# Designing a minibinder for UPF0102 protein BTE48_06155

A tyrosine sits midway along a helix of our target, with a second tyrosine one turn away and a β-strand running nearby. This is the site on UPF0102 protein BTE48_06155, from Oceanospirillum, for which we are shaping a 67-residue minibinder.

The target sequence, possibly a single domain: MDKVQSYQMGMEAENYALAYLEQQGLGFSARNVRFKGGELDLVMQHHDVRVFVEVRFRKSNRYGNAAESITSTKQQRLIRAALLYNQRFPTSQPWRIDVVTLTPTTKTGVLNVQWLESAITA

The starting binder: SSEEAEELLSKFMKKFSKSEKGVEVPLGFYEEDPDGKSVTFYVPYKKNGKKKILKLSKEELEKLLKQ

Backbone model:
């Protein structure tokens, strides 16, 4: 994998995830929302559900690299950020946290996408 | 197979990449369906300056490659 192309794909991953989710019927609410101790990549709407989306770009899957899992610390930060968002922008709707993972392949410009609904539970 | 899906999408992106000025090859991605038997392809494109996604089955993508 060319280092420059990998870097460019990583920088674009959130944009592709957003377009992918819009294609799946989700509506855009907000992005890159920052709180002390946490950040939300994407906030979306799916039917009557508020959806917080963590976007991950995996570099490569080599010999036991578990980079595809989200650490307990990161999960706690996401949950905290989601709760803070819900305080600032109150809703009566249920909410969830999804993960969208984009993984490069050996073919230039070709990615695998995986969307895990409710991947992180509070 | 994921290898078959990757090769097919790679061929599509190479054929339909219209970058004239050395700009990056556009990104395409595939998603394995839950049954494990098929894949769905997603090809980004721009319309009126807005990024859009074309959702294609294997059959649809193959038809476009024949043109």
């Amino acid at each position: 994998m060319d280092k420059v192309q990998s870097y460019q794909m990583g920088m674009e991953a959130e944009n592709y995830a957003l377009a992918y989710l819009e294609q799946q019927g989700l509506g855009f609410s907000a992005r890159n929302v920052r709180f002390k101790g946490g950040e939300l990549d994407l906030v979306m709407q799916h039917h009557d559900v508020r959806v917080f989306v963590e976007v991950r770009f995996r570099k490569s899957n080599r010999y036991g690299n578990a980079a595809e899992s989200i650490t307990s610390t990161k999960q706690q930060r996401l949950i905290r950020a989601a709760l803070l968002y819900n305080q600032r922008f109150p809703t009566s709707q249920p909410w969830r946290i999804d993960v969208v993972t984009l993984t490069p392949t050996t073919k230039t410009g070709v990615l695998n996408v995986q969307w895990l609904e409710s991947a992180i539970t509070a | 197979s994921s290898e078959e899906a990757e090769e097919l999408l790679s061929k599509f992106m190479k054929k339909f990449s219209k970058s004239e000025k050395g700009v990056e090859v556009p990104l395409g991605f595939y998603e394995e369906d839950p049954d494990g038997k098929s894949v769905t392809f997603y090809v980004p494109y721009k319309k009126n300056g807005k990024k859009k996604i074309l959702k294609l089955s294997k059959e649809e993508l193959e038809k476009l490659l024949k043109q």

Every structure and binding effect here is a computed estimate, and nothing has been measured.

The binder's first strand pairs with the target strand around Leu111, its other strands face the helix carrying Tyr16 and Tyr20, and its first helix meets the loop around Lys107. Each round mutates the incumbent, our best design so far. Mutated residues always belong to the binder, and the residues they touch to the target.

## Round 1: Glu31→Leu, Glu32→His, Ile53→Tyr

In the binder's first strand, Glu31 hydrogen-bonds to Tyr20 and leans on Val113, while Glu32 grazes Asn112. Ile53, in the third strand, meets Ala19 and Gln23. What effect should these mutations have?

They are expected to diminish binding greatly, and no reliable complex emerges. Leucine cannot keep the hydrogen bond, and tyrosine may crowd the target helix, but we cannot separate the causes.

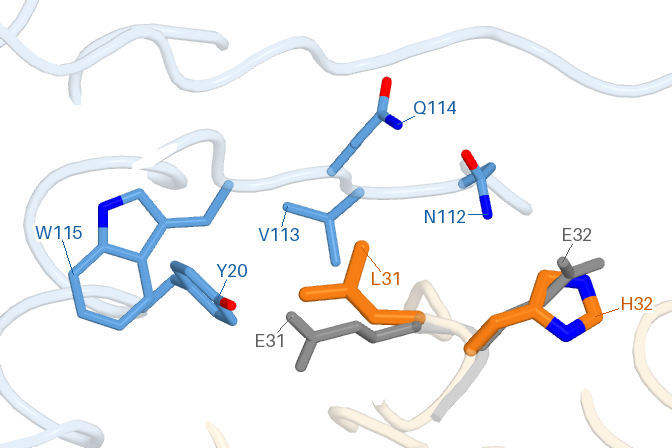
Glu31→Leu and Glu32→His overlaid on the earlier pose near Tyr20, Asn112 and Val113, with old side chains gray, new ones orange and target residues blue. Here and below, any dashes link polar atoms that lie close in one sampled model; some don't hold up in repeat predictions, and the text doesn't count them.

## Round 2: Glu6→Arg, Leu27→Gln

Glu6, on the binder's helix, rests against Thr105 and Val110. Leu27, in a loop, touches Met9, Tyr16 and Gly109. What is the likely outcome?

Predicted binding is much weaker, with the binder's placement uncertain. Arginine brings positive charge toward the loop bearing Lys107, and glutamine may cover Met9 and Tyr16 less well than leucine.

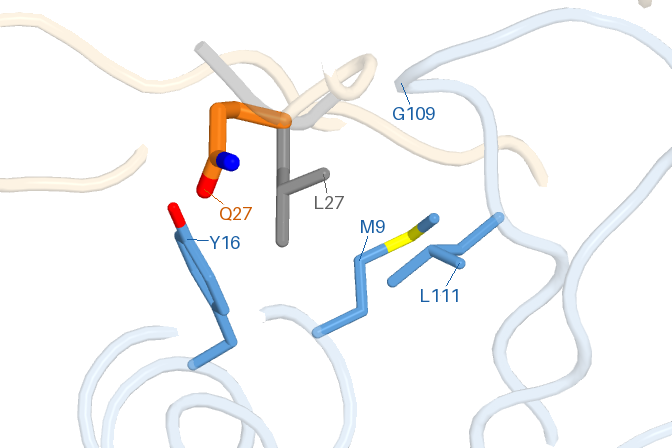
Leu27→Gln overlaid on the earlier pose beside Met9, Tyr16 and Gly109.

## Round 3: Leu27→Glu, Glu32→Gln

Now the leucine against Met9 and Tyr16 becomes acidic, while the glutamate skimming Asn112 loses its charge. Should we expect a boost?

No, expect a steep decline, with no dependable docking. The target's Glu12 lies near position 27, so repulsion between carboxylates is a plausible cause.

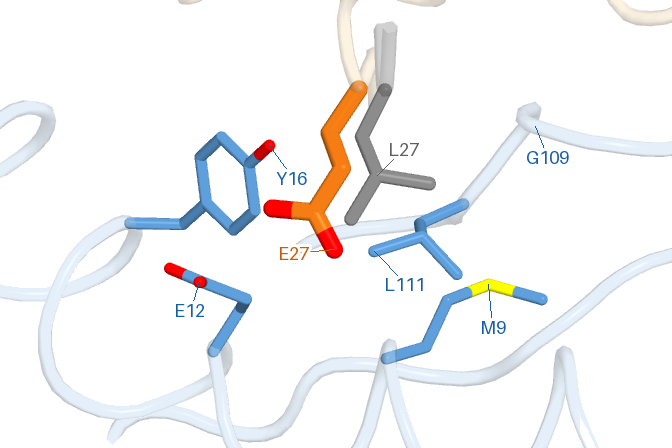
Leu27→Glu overlaid on the earlier pose near Met9, Glu12 and Tyr16.

## Round 4: Leu27→Ala, Phe29→Leu, Glu32→Met

Phe29, in the first strand, reaches Tyr16, Tyr20, Leu111 and Val113. It shrinks along with Leu27, its neighbour on Tyr16, and the peripheral Glu32 turns nonpolar. How should binding respond?

It is expected to fall sharply, and the complex is poorly defined. Trimming both side chains may leave too little to cover the surface between the target's helix and strand.

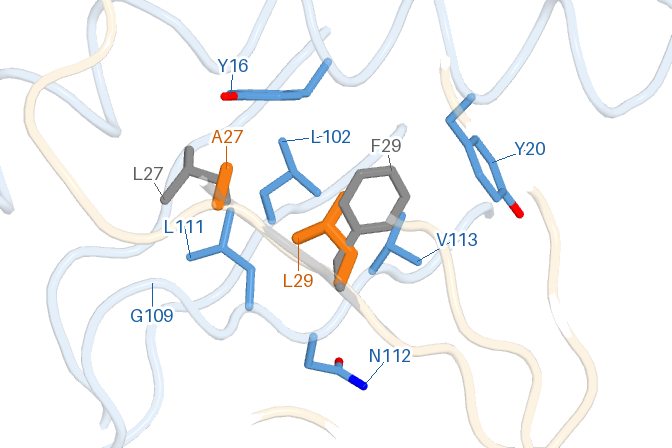
Phe29→Leu and Leu27→Ala overlaid on the earlier pose among Tyr16, Tyr20, Leu111 and Val113.

## Round 5: Glu31→Asp, Ile53→Thr

The acid bonded to Tyr20 is shortened, and the isoleucine against Ala19 and Gln23 becomes small and polar. What outcome do we anticipate?

Probably much poorer binding, according to the prediction. Asp31 keeps the old contacts, and Thr53 forms a backbone hydrogen bond with Gln23 in place of the packing. Binder Glu6 leaves Val110, and binder Lys51 loses its salt bridge to Glu12. These changes do not readily explain so large a drop.

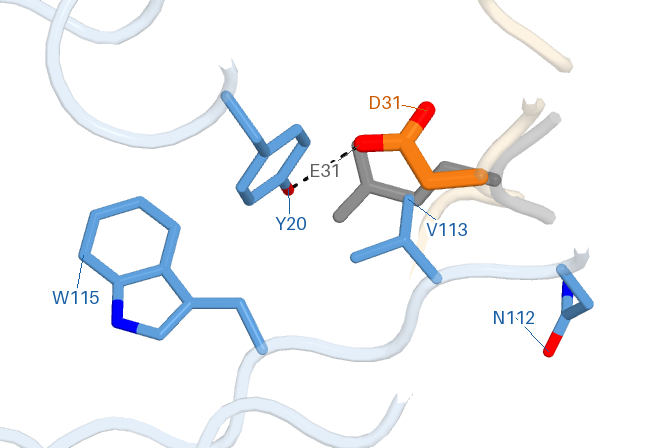
Glu31→Asp beside Tyr20 and Val113.

## Round 6: Glu7→Asp, Phe29→Leu

Glu7, on the helix, forms a salt bridge with Lys107, and Phe29 lies against both tyrosines, Leu111 and Val113. Will shortening them strengthen binding?

Yes, a gain is predicted, and both mutations enter the incumbent. Asp7 keeps the salt bridge. Leu29 leaves the tyrosines and settles among Leu102, Leu111 and Val113, while binder Leu27 gains Leu111 and a backbone hydrogen bond to Tyr16.

A branched side chain may suit this aliphatic patch, though Asp7 could share the credit. Leu29 alone seems unlikely to explain round 4.

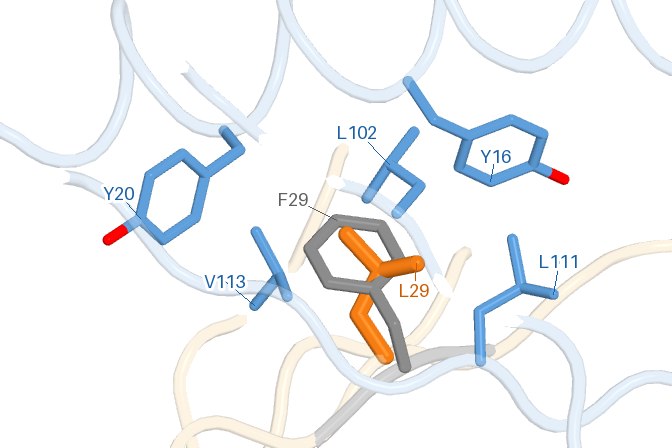
Phe29→Leu among Tyr16, Leu102, Leu111 and Val113.

## Round 7: Ser2→His, Asp33→Ser, Ile53→Thr

Neither Ser2 on the helix nor Asp33 in a loop has a lasting target contact. Ile53 currently touches Ala19. What is the expected effect?

Binding is expected to improve, so all three are carried forward. His2 reaches Tyr63, Thr53 lies against Gln23, and Ser33 stays clear. Binder Tyr42 adds packing with Gln24, while Leu27 loses its backbone bond to Tyr16.

The added contacts may help, but no mutation is isolated. Threonine also appeared in round 5, so its value may depend on its company.

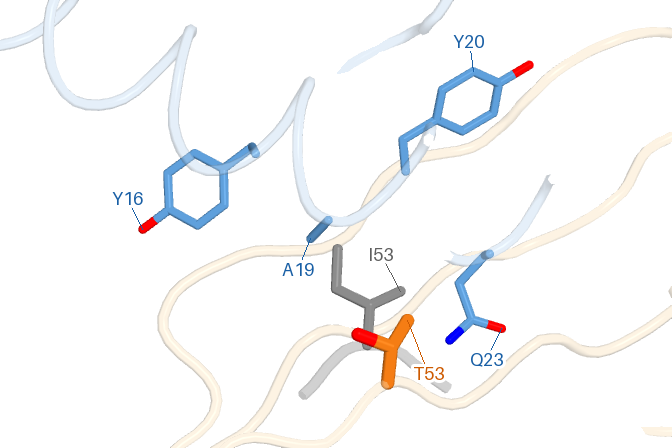
Ile53→Thr beside Ala19 and Gln23.

## Round 8: Glu31→Asp, Tyr42→Phe

Glu31 bonds to Tyr20. Tyr42, in the second strand, covers Tyr20, Gln23 and Gln24 and hydrogen-bonds to the last. Where does this pair leave us?

Predicted binding is about unchanged, and the incumbent stays. Asp31 keeps the bond to Tyr20 but no longer nestles against it, and binder Tyr30 loses a backbone bond to Asn112. Phe42 covers the same residues without a hydrogen bond, suggesting that the ring matters more than the hydroxyl.

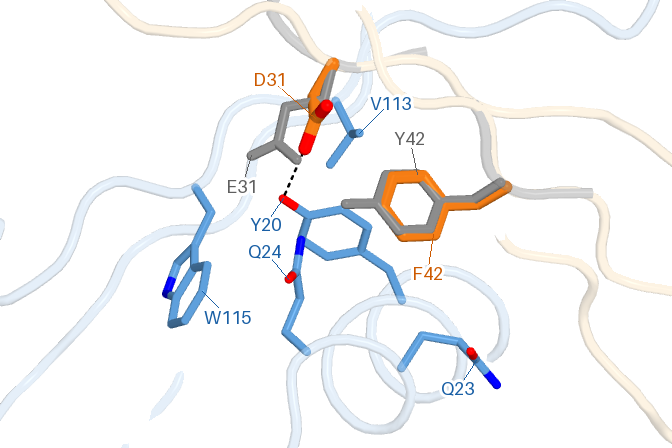
Tyr42→Phe and Glu31→Asp near Tyr20, Gln23, Gln24 and Val113.

## Round 9: His2→Met, Asp7→Glu, Gly28→Phe

His2 touches Tyr63, Asp7 pairs with Lys107, and Gly28 makes backbone hydrogen bonds to Gly109 and Leu111. Is a boost likely?

No, a severe decline is predicted, with no trustworthy placement. Glu7 already formed its salt bridge in the starting design, so suspicion falls mainly on Phe28. A ring where there was no side chain could push the paired strands apart.

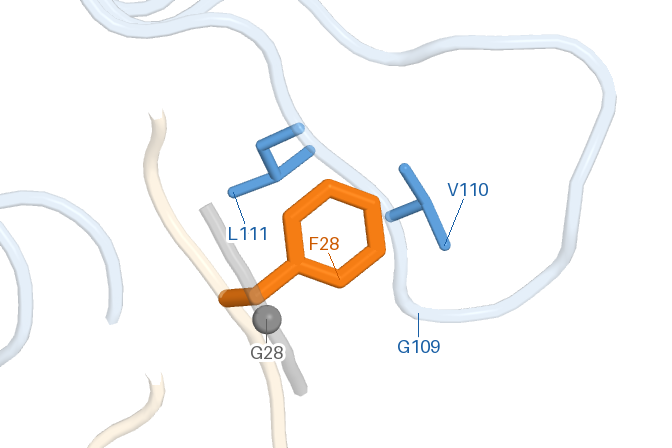
Gly28→Phe overlaid on the earlier pose beside Gly109, Val110 and Leu111.

## Round 10: Leu9→Phe, Leu29→Tyr, Glu31→Leu

Leu9, on the helix, contacts Val110. Leu29 sits against Leu111, and Glu31 bonds to Tyr20. What should these mutations do?

They are expected to weaken binding drastically, leaving the complex unresolved. Position 29 has held a ring before, but tyrosine may bury a hydroxyl among nonpolar residues. Phe9 adds bulk, and Leu31 again removes a hydrogen-bonding group.

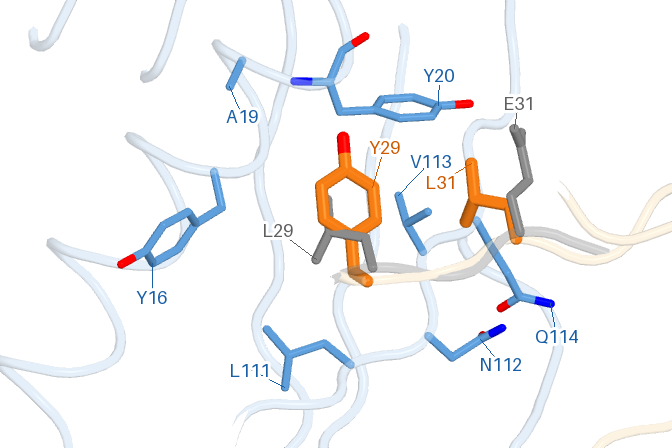
Leu29→Tyr and Glu31→Leu overlaid on the earlier pose near Tyr16, Tyr20 and Leu111.

## Round 11: Leu9→Ala, Pro44→Leu

Leu9 rests on Val110, and Pro44, in the second strand, only brushes Tyr16 at this stage. What outcome seems likely?

Probably far weaker binding, as the modelled binder finds no settled position. Alanine may fall short of Val110, and either mutation could disturb the binder's own fold.

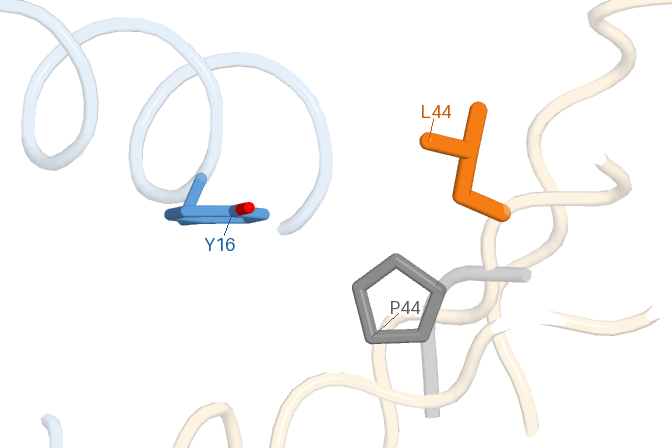
Pro44→Leu overlaid on the earlier pose beside Tyr16.

## Round 12: Leu27→Arg, Tyr42→Phe

Leu27 now touches Tyr16, Gly109 and Leu111, and Tyr42 still hydrogen-bonds to Gln24. Should we look for a boost?

Yes, stronger binding is predicted, and both mutations join the incumbent. Arg27 runs along Met9, Tyr16 and Gly109 and forms a salt bridge with Glu12. Phe42 keeps its packing, while binder Glu31 and Lys55 take up hydrogen bonds to Gln24. Leu29 trades Leu111 for Tyr16.

Arginine plausibly offers both a hydrocarbon stem for packing and a charged tip for Glu12, although it is never tested alone.

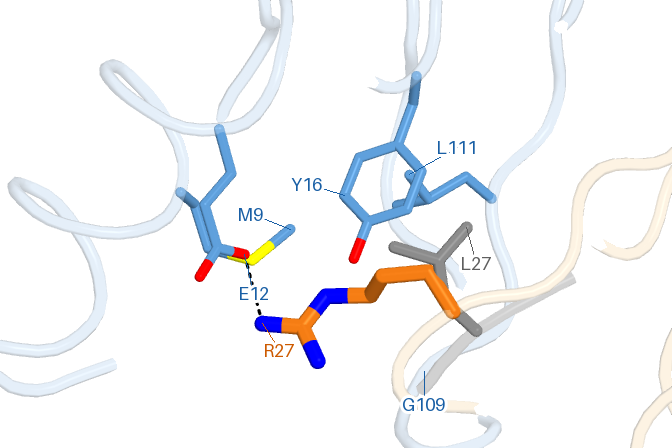
Leu27→Arg near Met9, Glu12, Tyr16 and Gly109.

## Round 13: Arg27→Met, Glu31→Lys

Arg27 pairs with Glu12, and Glu31 bonds to Tyr20 and Gln24. What effect do we expect from replacing them?

Binding is expected to diminish. Met27 keeps the packing and adds Leu111, but cannot form the salt bridge. Lys31 holds Tyr20 and loses Gln24. Binder Pro26 gains Tyr16, while Leu29 shifts from Tyr16, Leu102 and Val113 to Tyr20 and Leu111. The new packing apparently fails to repay these losses.

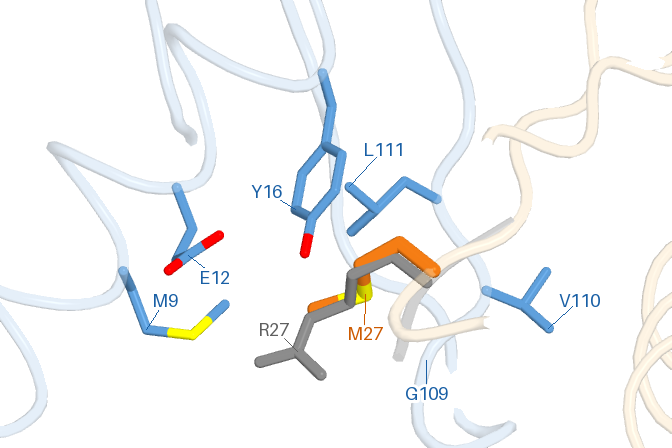
Arg27→Met near Met9, Glu12, Tyr16 and Leu111.

## Round 14: Ser10→Glu, Tyr30→Leu, Glu31→Ala

Ser10, on the helix, touches Lys107. Tyr30 covers Val110, Leu111 and Asn112 and makes backbone bonds to Leu111 and Val113. Glu31 links Tyr20 and Gln24. What is the likely result?

Poorer binding is predicted. Glu10 touches Lys107 without a salt bridge, Leu30 retains only the backbone bonds, and Ala31 scarcely reaches Tyr20 or Val113. Binder Glu6 loses Val110, and Leu29 exchanges Leu102 and Val113 for Leu111. Strand pairing seems to need side-chain support.

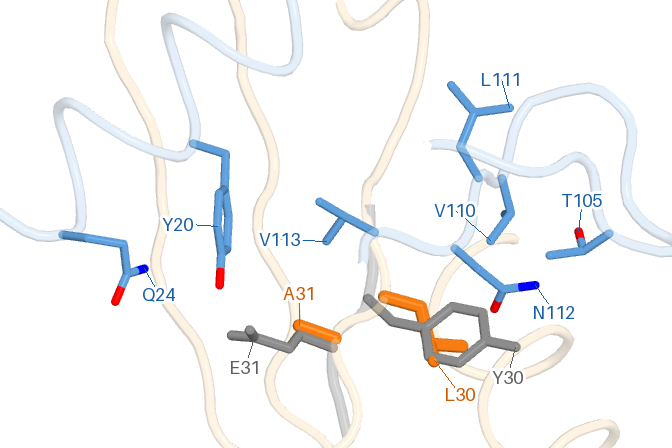
Tyr30→Leu and Glu31→Ala near Tyr20, Val110, Asn112 and Val113.

## Round 15: Leu9→Gln, Tyr30→Ser

Leu9 and Tyr30 both lie against Val110, and both become polar. Might binding rise?

No, expect a large decline, with no convincing complex. The pair probably strips away much of the hydrophobic cover around Val110.

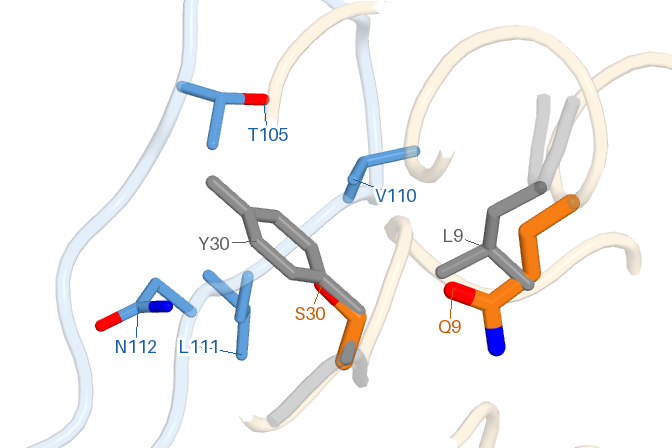
Tyr30→Ser and Leu9→Gln overlaid on the earlier pose near Val110, Leu111 and Asn112.

## Round 16: Glu6→Asp, Ser10→Arg, Arg27→Lys

Glu6 meets Thr105 and Val110, Ser10 touches Lys107, and Arg27 bridges to Glu12. What effect should we anticipate?

Binding is expected to drop steeply, and the docking becomes unreliable. Arg10 may repel Lys107, Asp6 has less reach, and lysine keeps the charge but lacks arginine's broad, flat tip. Any of these could contribute.

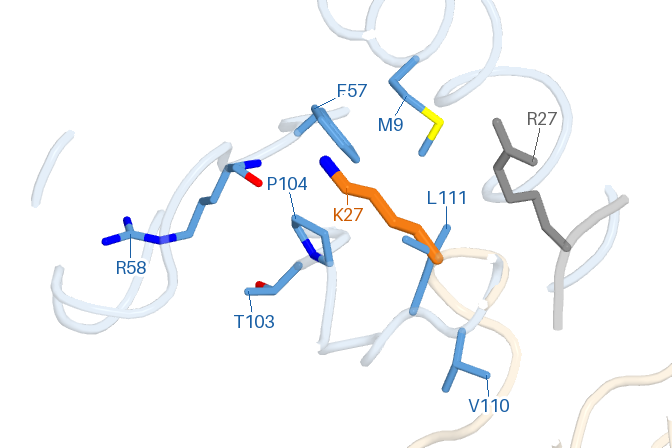
Arg27→Lys overlaid on the earlier pose, with Met9, Val110 and Leu111 among the target residues shown.

## The resulting design

The best design is the incumbent from round 12: SHEEAEDLLSKFMKKFSKSEKGVEVPRGLYEESPDGKSVTFFVPYKKNGKKKTLKLSKEELEKLLKQ

It carries Ser2→His, Glu7→Asp, Leu27→Arg, Phe29→Leu, Asp33→Ser, Tyr42→Phe and Ile53→Thr. Its interface is confidently modelled, and its predicted binding is far better than at the start, although the His2 contact with Tyr63 does not persist.

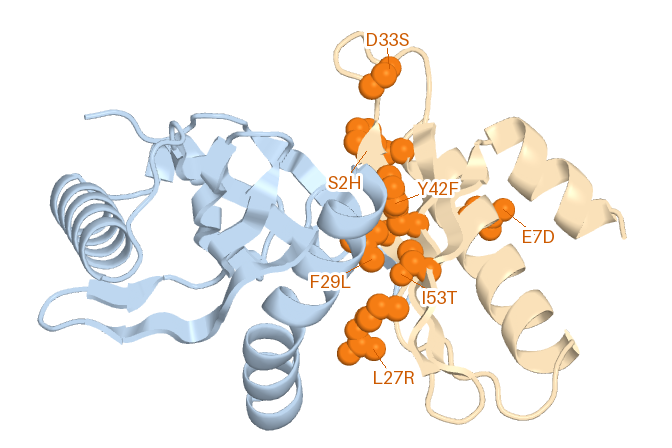
The whole final complex, with the target pale blue, the binder pale orange and side chains that differ from the start as orange spheres.

## What does this target want?

The predictions favor a paired strand supported by side chains. Gly28 and Tyr30 supply the backbone bonds, with the Tyr30 ring and Leu9 covering the target's Val110. Leucine suits position 29, between Tyr16, Leu102 and Val113.

Along the target helix, they favor arginine at 27 for packing and for Glu12, glutamate at 31 for Tyr20 and Gln24, and an aromatic ring at 42, supported by Pro44, Thr53 and Lys55. At the target loop, they favor an acid at 7 for Lys107, flanked by Glu6 and Ser10.

Since every round combines mutations, the warnings are inferences. The predictions argue against bulk at 28, an acid or a tiny side chain at 27, nonpolar residues at 31, loss of the ring at 30, replacement of Leu9, and positive charge near the target's Lys107.